# Reading a nanobody interface against the gliding motility lipoprotein GldH

Target, GldH from Saprospiraceae (possibly one domain of it): MIRAAFIAFTFLLTLSACDRGVLVSEKWKWKDQQWINGDKKSFVMEALDTTTVYQMDIQLSHEETYKYQNLYIKTLTKYPSGKEVSSVTSLELINEDGSWAGDKGEGGRKVDIPLQHRFTFPEVGSYTWSVEPFMRVDTVEGINSLKVVCRQVKE

Starting binder, a 119-residue nanobody: QVKLQESGGGLVQPGESLTLSCAVSVRISDSLSVGWYRQAPGKQREMVASIRWGGSTEYLDSVKGRFTVSRDNTKNTVKLQMNSLKPEDTAIYYCNAYDFYGDKLTSYWGQGTQVTVSS

A model of the two together, with the target as the first chain:
């Protein structure tokens, strides 16, 4: 009878031989190229100490028909203590001459944007980081994907 | 040039209530997203409550159910009702606004008002 619905927590079998120093790498794709206002994407970062230096970078892919010169995002970081810090940041998508920044890719443009240079985690433990669009529209059209990488800074 | 002026801070005992008010010096109508942030000594500034475009509200988890943010567009004011205050709510509270000029977002900040909850 009993559905063992509580084997739930899988222990992922991770072959952690990938990138050295990558704390997290998360990517979200929008098949219909629509990122709805209030649709938060999130991940957890585990900080083991307060002295290791990290950087966080964003890669945004957008359609050639994207209507704005930038994408405002609102980020939220929830600390192990329960403290929450939010920020509004502009992801700039055009060069000064008005052309699209970044490289051509299938379906549009791919722009690499440094989000935070050189930071440390002030507390040990689990941080929840989230991002959502902060544009004055209900739906942001023309967004293909968003990738966020937090990696340890070496040298 | 938007100026924001907070008022209503003070010293209160745990469990008491305060209402913070923010006067907006110029007309910021339909394009305004408003909110309240706070900063305790030695800590980072954190969002407490906000009203997004379209009117939806967002709250810091630790104040949800105790604090209520509202705006009165006819009086150009933003209010934060703070109920059941706790010592950990002690901070300088800042009024904030986001407004679009064309495609560019501009942020405005007040000077802050001190809220102290003693035991």
């Amino acid at each position: 009878m009993i559905r063992a619905a509580f084997i739930a927590f899988t222990f992922l079998l991770t072959l952690s031989a990938c990138d050295r120093g990558v704390l997290v790498s998360e990517k979200w794709k929008w098949k219909d190229q629509q990122w709805i206002n209030g649709d938060k994407k999130s991940f957890v970062m585990e900080a083991l100490d307060t002295t290791t230096v990290y950087q966080m970078d964003i890669q945004l892919s957008h359609e050639e028909t994207y209507k704005y010169q930038n994408l405002y995002i609102k980020t939220l970081t929830k600390y192990p203590s329960g403290k929450e810090v939010s920020s509004v940041t502009s992801l700039e998508l055009i060069n000064e001459d008005g052309s699209w920044a970044g490289d051509k890719g299938e379906g549009g443009r791919k722009v690499d944007i440094p989000l935070q240079h050189r930071f440390t985690f002030p507390e040990v433990g689990s941080y929840t980081w989230s991002v959502e669009p902060f544009m004055r529209v209900d739906t942001v059209e023309g967004i293909n994907s968003l990738k966020v990488v937090c990696r340890q800074v070496k040298e | 040039q938007v100026k924001l002026q907070e008022s209503g801070g003070g010293l209160v005992q745990p469990g008491e209530s305060l209402t913070l008010s923010c006067a907006v010096s110029v007309r910021i109508s339909d394009s305004l997203s408003v909110g309240w942030y706070r900063q305790a000594p030695g800590k980072q500034r954190e969002m407490v409550a906000s009203i997004r475009w379209g009117g939806s509200t967002e709250y810091l988890d630790s104040v949800k159910g105790r604090f209520t943010v509202s705006r009165d567009n006819t009086k150009n004011t933003v209010k934060l009702q703070m109920n059941s205050l706790k010592p950990e709510d002690t901070a300088i509270y800042y009024c904030n606004a986001y407004d679009f000029y064309g495609d560019k977002l501009t942020s405005y900040w007040g000077q802050g008002t001190q809220v102290t909850v003693s035991s």

Residues are numbered sequentially along each chain shown, not by an antibody scheme. Both the structures and the verdicts below are computed; no affinity has been measured.

The site on GldH combines strand residues, including Tyr72, Lys74, Lys78, Glu84, Val88 and Glu132, with loop residues Asn37, Lys40, Phe134, Met135 and Arg136. It is a greasy patch ringed by charges.

In the starting model, the binder's CDR3 covers the greasy part: Tyr98 packs on Val88 and Phe134, Phe100 on Tyr72, Met135 and Arg136, and Leu105 on Tyr72 and Phe134. In CDR2, Arg52 forms a salt bridge with Glu132, Trp53 packs on Phe134 and Arg136, and Glu58 pairs with Lys40 and Lys74. Framework Asp61 pairs with Lys78. Ser31 in CDR1 rests against Arg136.

Each mutant below is built on the running best, which starts as this design.

## 1. S31E/R52V/F100L

This mutant comes out behind the starting design in the prediction, so the start remains the running best. No reliable pose emerges, so its new contacts can't be read. At stake are Ser31's contact with Arg136, Phe100's packing, and Arg52's bonds to Asn37, Glu132 and the backbone of Pro133. Val52 can't replace the charge that Arg52 offers Glu132, which may contribute, but the three mutations aren't separated.

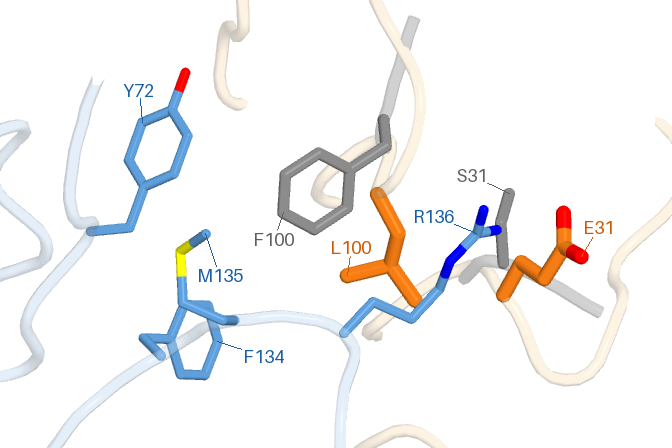
Close-up of S31E and F100L laid onto the earlier design's pose, with the old side chains gray, the new ones orange, and target residues Tyr72, Phe134, Met135 and Arg136 blue. In every panel, a dashed line is a polar contact in that particular model; the discussion ignores those that don't recur across predictions.

## 2. S31Q/W53F/F100L

The modelled interface deteriorates here too, and the starting design stays in place. The binder isn't placed with confidence. Phe53 keeps an aromatic ring where Trp53 packed on Phe134 and Arg136, while Leu100 gives up the ring that met Tyr72, Met135 and Arg136. That lost aromaticity is a possible cause, though Gln31 changes at the same time.

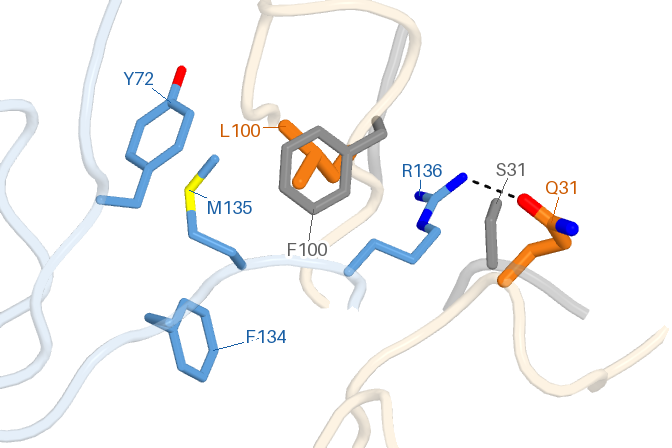
Close-up of S31Q and F100L, with target residues Tyr72, Phe134, Met135 and Arg136.

## 3. S31D/Y101E/S107E

The modelled interface improves, and this triple mutant becomes the running best. In CDR1, Asp31 now forms a salt bridge with Arg136, where Ser31 had only packed against it. Opposite charges plausibly help, but the mutations came together. Glu101 and Glu107, both in CDR3, have no steady target contact, and neither did the residues they replace. Framework Gln44 loses its hydrogen bond to Tyr79.

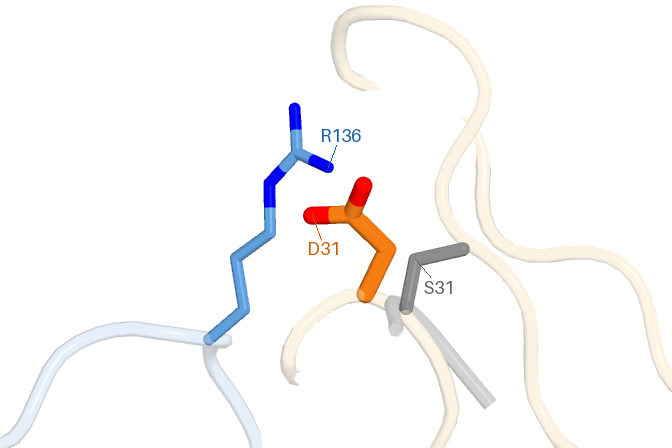
Close-up of S31D, with target residue Arg136.

## 4. R52H/F100Y/D103N

Binding is predicted to be impaired, so the running best stands. Tyr100 keeps all of Phe100's packing and adds a hydrogen bond to the backbone of Phe134. Tyr37 also gains a hydrogen bond to Ser86. His52, however, only grazes Phe134, without Arg52's links to Asn37, Glu132 and Pro133. Asn103 touches little beyond Tyr72, much as Asp103 made only slight contacts. The loss of the Arg52 network is the likeliest explanation, though not an isolated one.

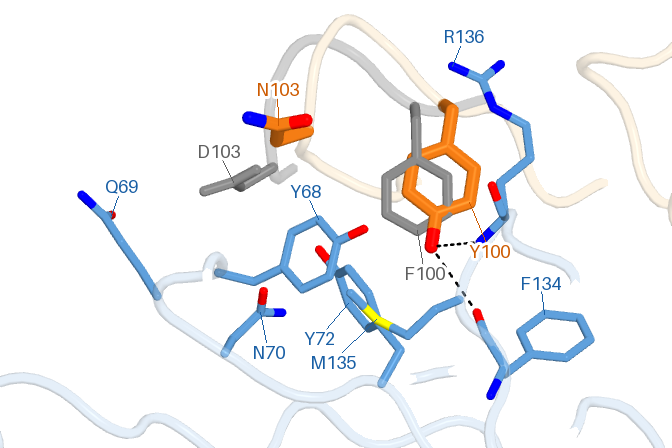
Close-up of F100Y and D103N, with target residues Tyr68, Gln69, Asn70, Tyr72, Phe134, Met135 and Arg136.

## 5. D31F/S56G/F100I

This one falls far behind in the prediction, and the running best is unchanged. The model offers no trustworthy pose. Phe31 lacks the negative charge that paired with Arg136, and Ile100 lacks the aromatic ring of Phe100. Either loss could matter. Ser56 made only a slight contact with Asn37, so there is less to lose there.

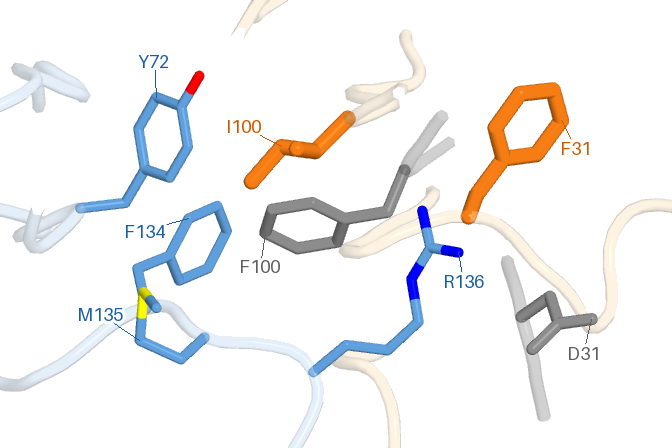
Close-up of D31F and F100I, with target residues Tyr72, Phe134, Met135 and Arg136.

## 6. R52N/D103T/L105F

Again the predicted interface is much worse, and the mutant is dropped. Its placement is too uncertain to interpret. Asn52 is polar but uncharged, so it can't form Arg52's salt bridge with Glu132. Leu105, which packs on Tyr72 and Phe134 and bonds to Tyr72 through its backbone, is replaced by a bulkier Phe. The prediction doesn't say which change does the damage.

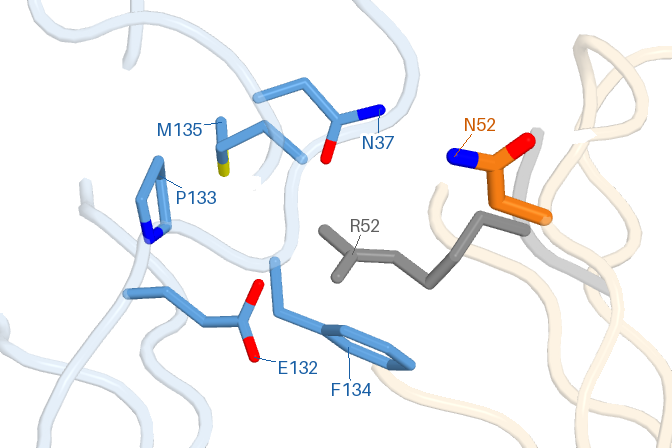
Close-up of R52N laid onto the earlier design's pose, with target residues Asn37, Glu132, Pro133, Phe134 and Met135.

## 7. Y98N

A single mutation is enough for a large predicted loss, leaving the running best as it was. Tyr98 in CDR3 packs on Val88 and Phe134. Asn98 is smaller, polar and ringless, a poor match for that greasy pair, which probably explains the drop. With no confident pose, the replacement contacts remain unknown.

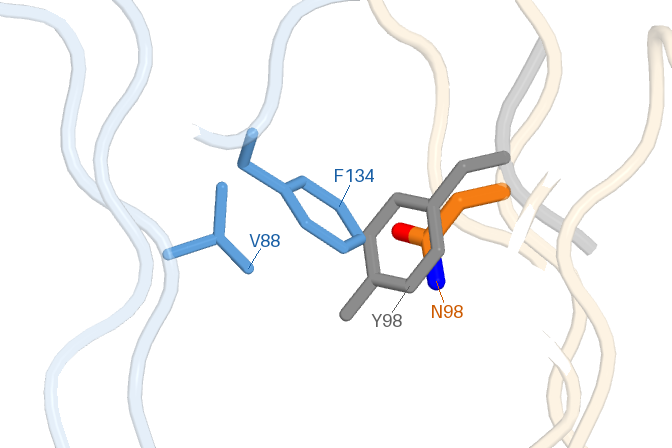
Close-up of Y98N, with target residues Val88 and Phe134.

## 8. D31Y/R52G/G102L

The prediction puts this mutant far behind, and it isn't carried forward. Two charged residues disappear together: Asp31, paired with Arg136, and Arg52, paired with Glu132. Neither Tyr nor Gly can restore those salt bridges, a plausible reason for the loss. Leu102 also replaces a glycine that only skims Arg136, and its effect can't be separated, since the modelled pose is unreliable.

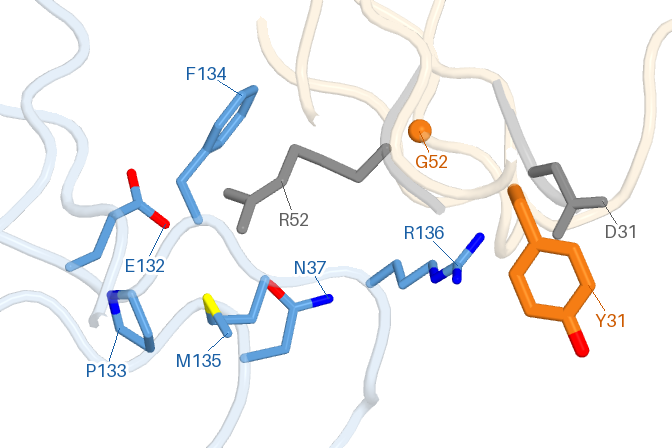
Close-up of D31Y and R52G laid onto the earlier design's pose, with target residues Asn37, Glu132, Pro133, Phe134, Met135 and Arg136.

## 9. Y98I

Binding is predicted to suffer badly, and the running best holds. Ile98 is hydrophobic, unlike the Asn tried earlier, yet it fares no better in kind. What both lack is Tyr98's aromatic ring, so the spot facing Val88 and Phe134 seems to need more than greasiness. The model settles on no dependable pose.

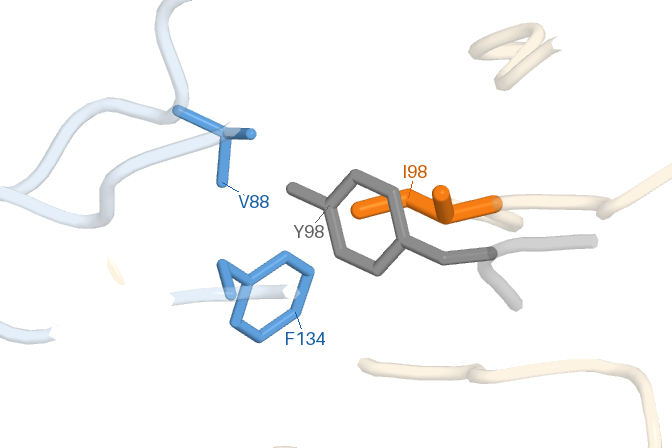
Close-up of Y98I, with target residues Val88 and Phe134.

## 10. W53F/G54L/D99L

This combination is predicted to be far worse, so nothing changes in the running best. Trp53 packs on Phe134, Met135 and Arg136, and Phe53 would at least remain aromatic. Gly54 and Asp99 have no steady target contact to lose. The contacts therefore don't explain the size of the drop, and the lack of a credible pose hides any new clash or gap.

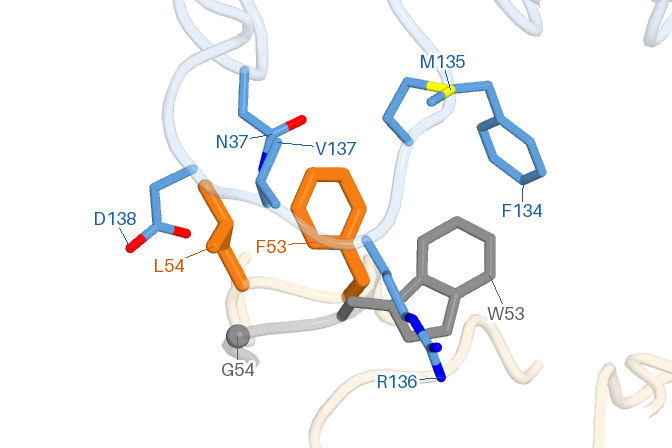
Close-up of W53F and G54L laid onto the earlier design's pose, with target residues Asn37, Phe134, Met135, Arg136, Val137 and Asp138.

## 11. D31Y/R52L/E58N

The modelled interface deteriorates sharply, and the mutant is set aside. All three mutations remove a charge: Asp31 faces Arg136, Arg52 faces Glu132, and Glu58 faces Lys40 and Lys74. Glu58 also sits near the like-charged Glu132, but losing its two lysine partners looks costlier. Lost charge pairing is a reasonable inference for the group, not for any one member, and the pose is unresolved.

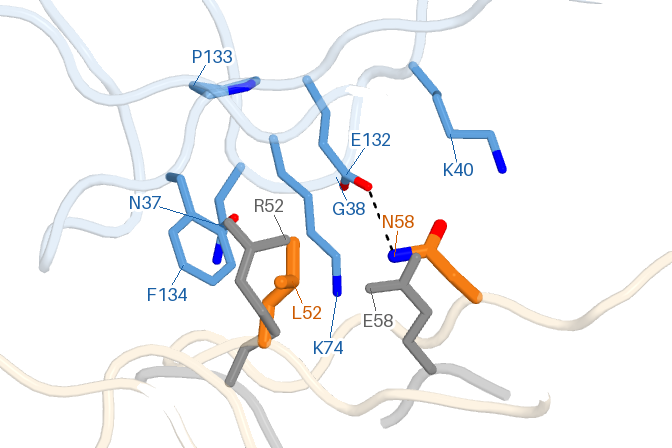
Close-up of R52L and E58N, with target residues Asn37, Gly38, Lys40, Lys74, Glu132, Pro133 and Phe134.

## 12. F100A

On its own, this mutation causes a large predicted loss, and the running best stays. Phe100 packs on Tyr72, Met135 and Arg136. Ala100 is hydrophobic but far too small to fill the same space, which likely accounts for the result. The mutant has no firm modelled pose.

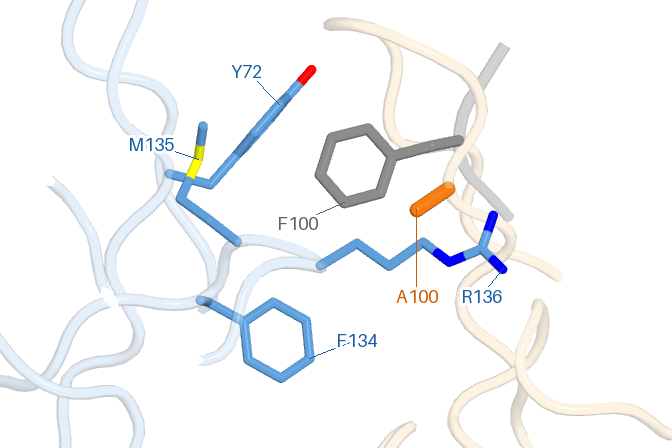
Close-up of F100A, with target residues Tyr72, Phe134, Met135 and Arg136.

## 13. F100N

Asn100 also comes out far behind, and the running best is kept. It is larger than Ala but polar, and it too lacks the ring that rests on Tyr72, Met135 and Arg136. Together, the two single mutants suggest that a large aromatic side chain matters here. Once more, no pose can be trusted.

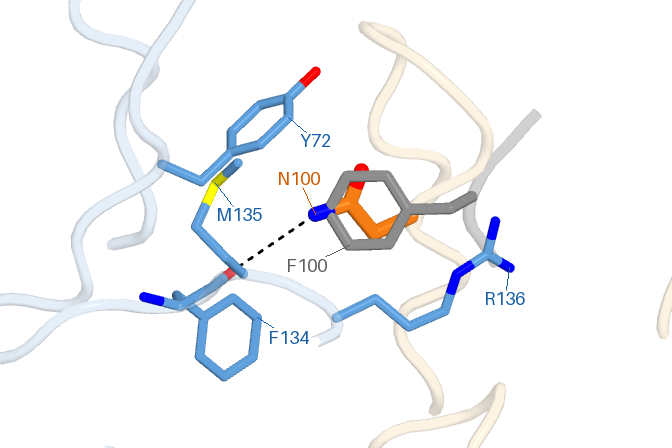
Close-up of F100N, with target residues Tyr72, Phe134, Met135 and Arg136.

## 14. W53F

This mutant is predicted to improve binding and becomes the running best. Phe53 still packs on Phe134 and Arg136, and its backbone gains a hydrogen bond to Asn37. The smaller ring may simply fit better. Nearby, Asp31 packs on Arg136, Tyr37 bonds to Ser86, and Arg52 shifts its packing from Phe134 to Gly38. Because the mutation stands alone, the gain belongs to it.

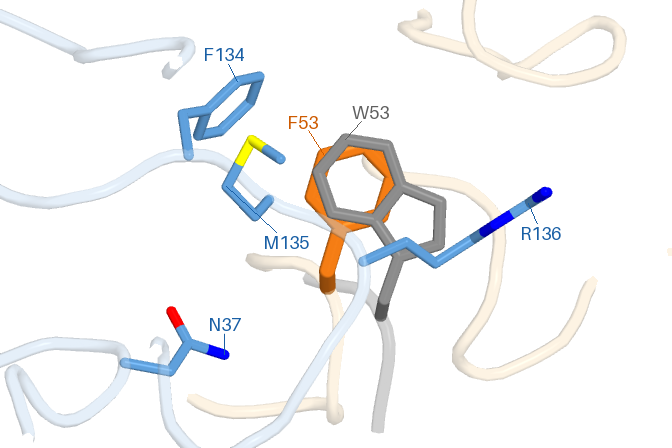
Close-up of W53F, with target residues Asn37, Phe134, Met135 and Arg136.

## 15. L32I/G54L/D99R

The mutant comes out ahead in the prediction and replaces the running best. Leu54 brings a hydrophobic side chain to Val137 and Asp138, where Gly54 made no steady contact. Ile32 and Arg99 still have none. Around Arg136, Asp31 and Asp103 both form salt bridges, and Gly102 adds a backbone hydrogen bond. Phe53 loses its backbone bond to Asn37. The new Leu54 packing and the denser charge pairing plausibly outweigh that, but credit can't be divided among the three mutations.

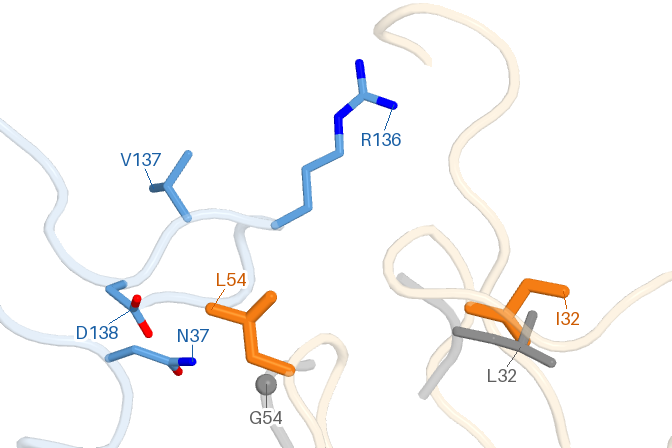
Close-up of L32I and G54L, with target residues Asn37, Arg136, Val137 and Asp138.

## 16. F53W/L54G/E101Y

The prediction drops a long way, and the running best survives. All three positions return to their starting residues. Trp53 packs on Phe134 and Arg136 but not Met135, and Gly54 loses the contact with Val137 and Asp138. The salt bridges from Asp31 and Asp103 to Arg136 vanish as well. Fewer contacts fit the weaker prediction, though the mutations aren't separated, and position 101 touches nothing steadily in either form.

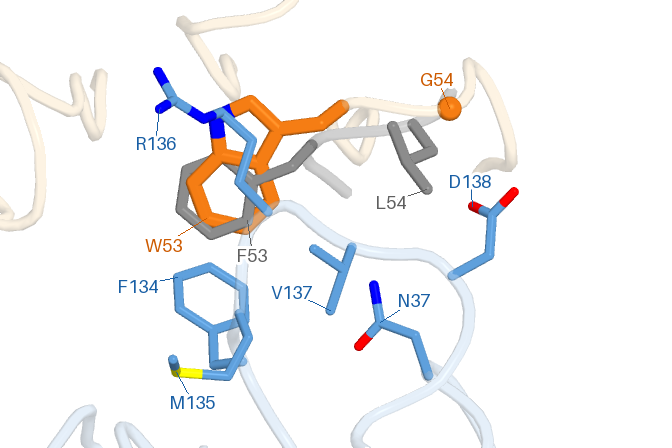
Close-up of F53W and L54G, with target residues Asn37, Phe134, Met135, Arg136, Val137 and Asp138.

## 17. F53T/L54F/Y98N

Here too the mutant is predicted to be far worse, and it isn't adopted. Thr53 gives up the ring that packs on Phe134, Met135 and Arg136, and Phe54 replaces Leu54 beside Val137 and Asp138. Y98N was already severely damaging alone in an earlier background, so it probably contributes heavily. The uncertain pose says nothing about the other two.

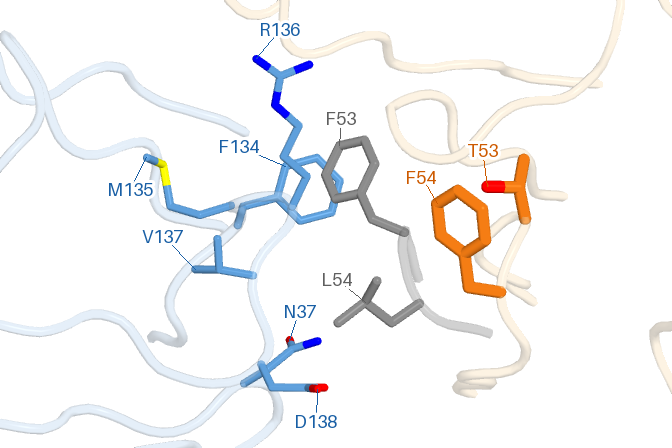
Close-up of F53T and L54F laid onto the earlier design's pose, with target residues Asn37, Phe134, Met135, Arg136, Val137 and Asp138.

## The final design

The overall best is the mutant from trial 15, which carries S31D/L32I/W53F/G54L/D99R/Y101E/S107E relative to the start. Its modelled interface is confident and predicted to be far better than the starting one.

Final binder: QVKLQESGGGLVQPGESLTLSCAVSVRISDDISVGWYRQAPGKQREMVASIRFLGSTEYLDSVKGRFTVSRDNTKNTVKLQMNSLKPEDTAIYYCNAYRFEGDKLTEYWGQGTQVTVSS

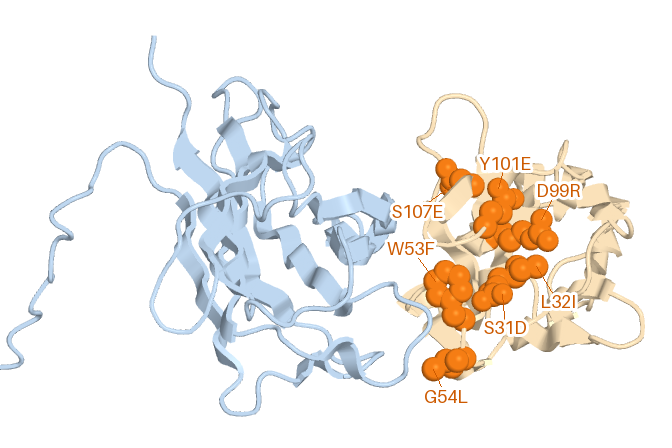
The whole final complex, with the target pale blue, the binder pale orange, and the side chains that differ from the start shown as orange spheres.

## What this target wants from a binder

The predictions favor aromatic side chains at the greasy center. Position 98 has the clearest case: Tyr faces Val88 and Phe134, and both Asn and Ile fail badly alone. At position 100, keep Phe against Tyr72, Met135 and Arg136; Ala and Asn each fail alone, and Leu and Ile appear only in losing combinations. Tyr100 keeps the contacts, but it was tried only alongside R52H and D103N, so it remains open. At position 53, Phe is predicted to beat Trp when tested alone.

Around that center, the predictions favor matched charges. An acidic residue at 31 suits Arg136: Asp appears in winning designs, while Glu, Gln, Phe and Tyr appear only in losing combinations, so Asp's advantage over Glu isn't isolated. Arg52 answers Glu132, and every replacement tried (Val, His, Asn, Gly, Leu) sits in a losing mutant, always with other changes. Keep Glu58 opposite Lys40 and Lys74, and Asp61 opposite Lys78, though the first was tested only in company and the second never.

Leu54 is a promising hydrophobic contact for Val137 and Asp138, with its share of the gain unproven. Above all, avoid trading the CDR3 aromatics for small, polar or merely aliphatic residues, and be wary of removing charges that already have a partner on GldH.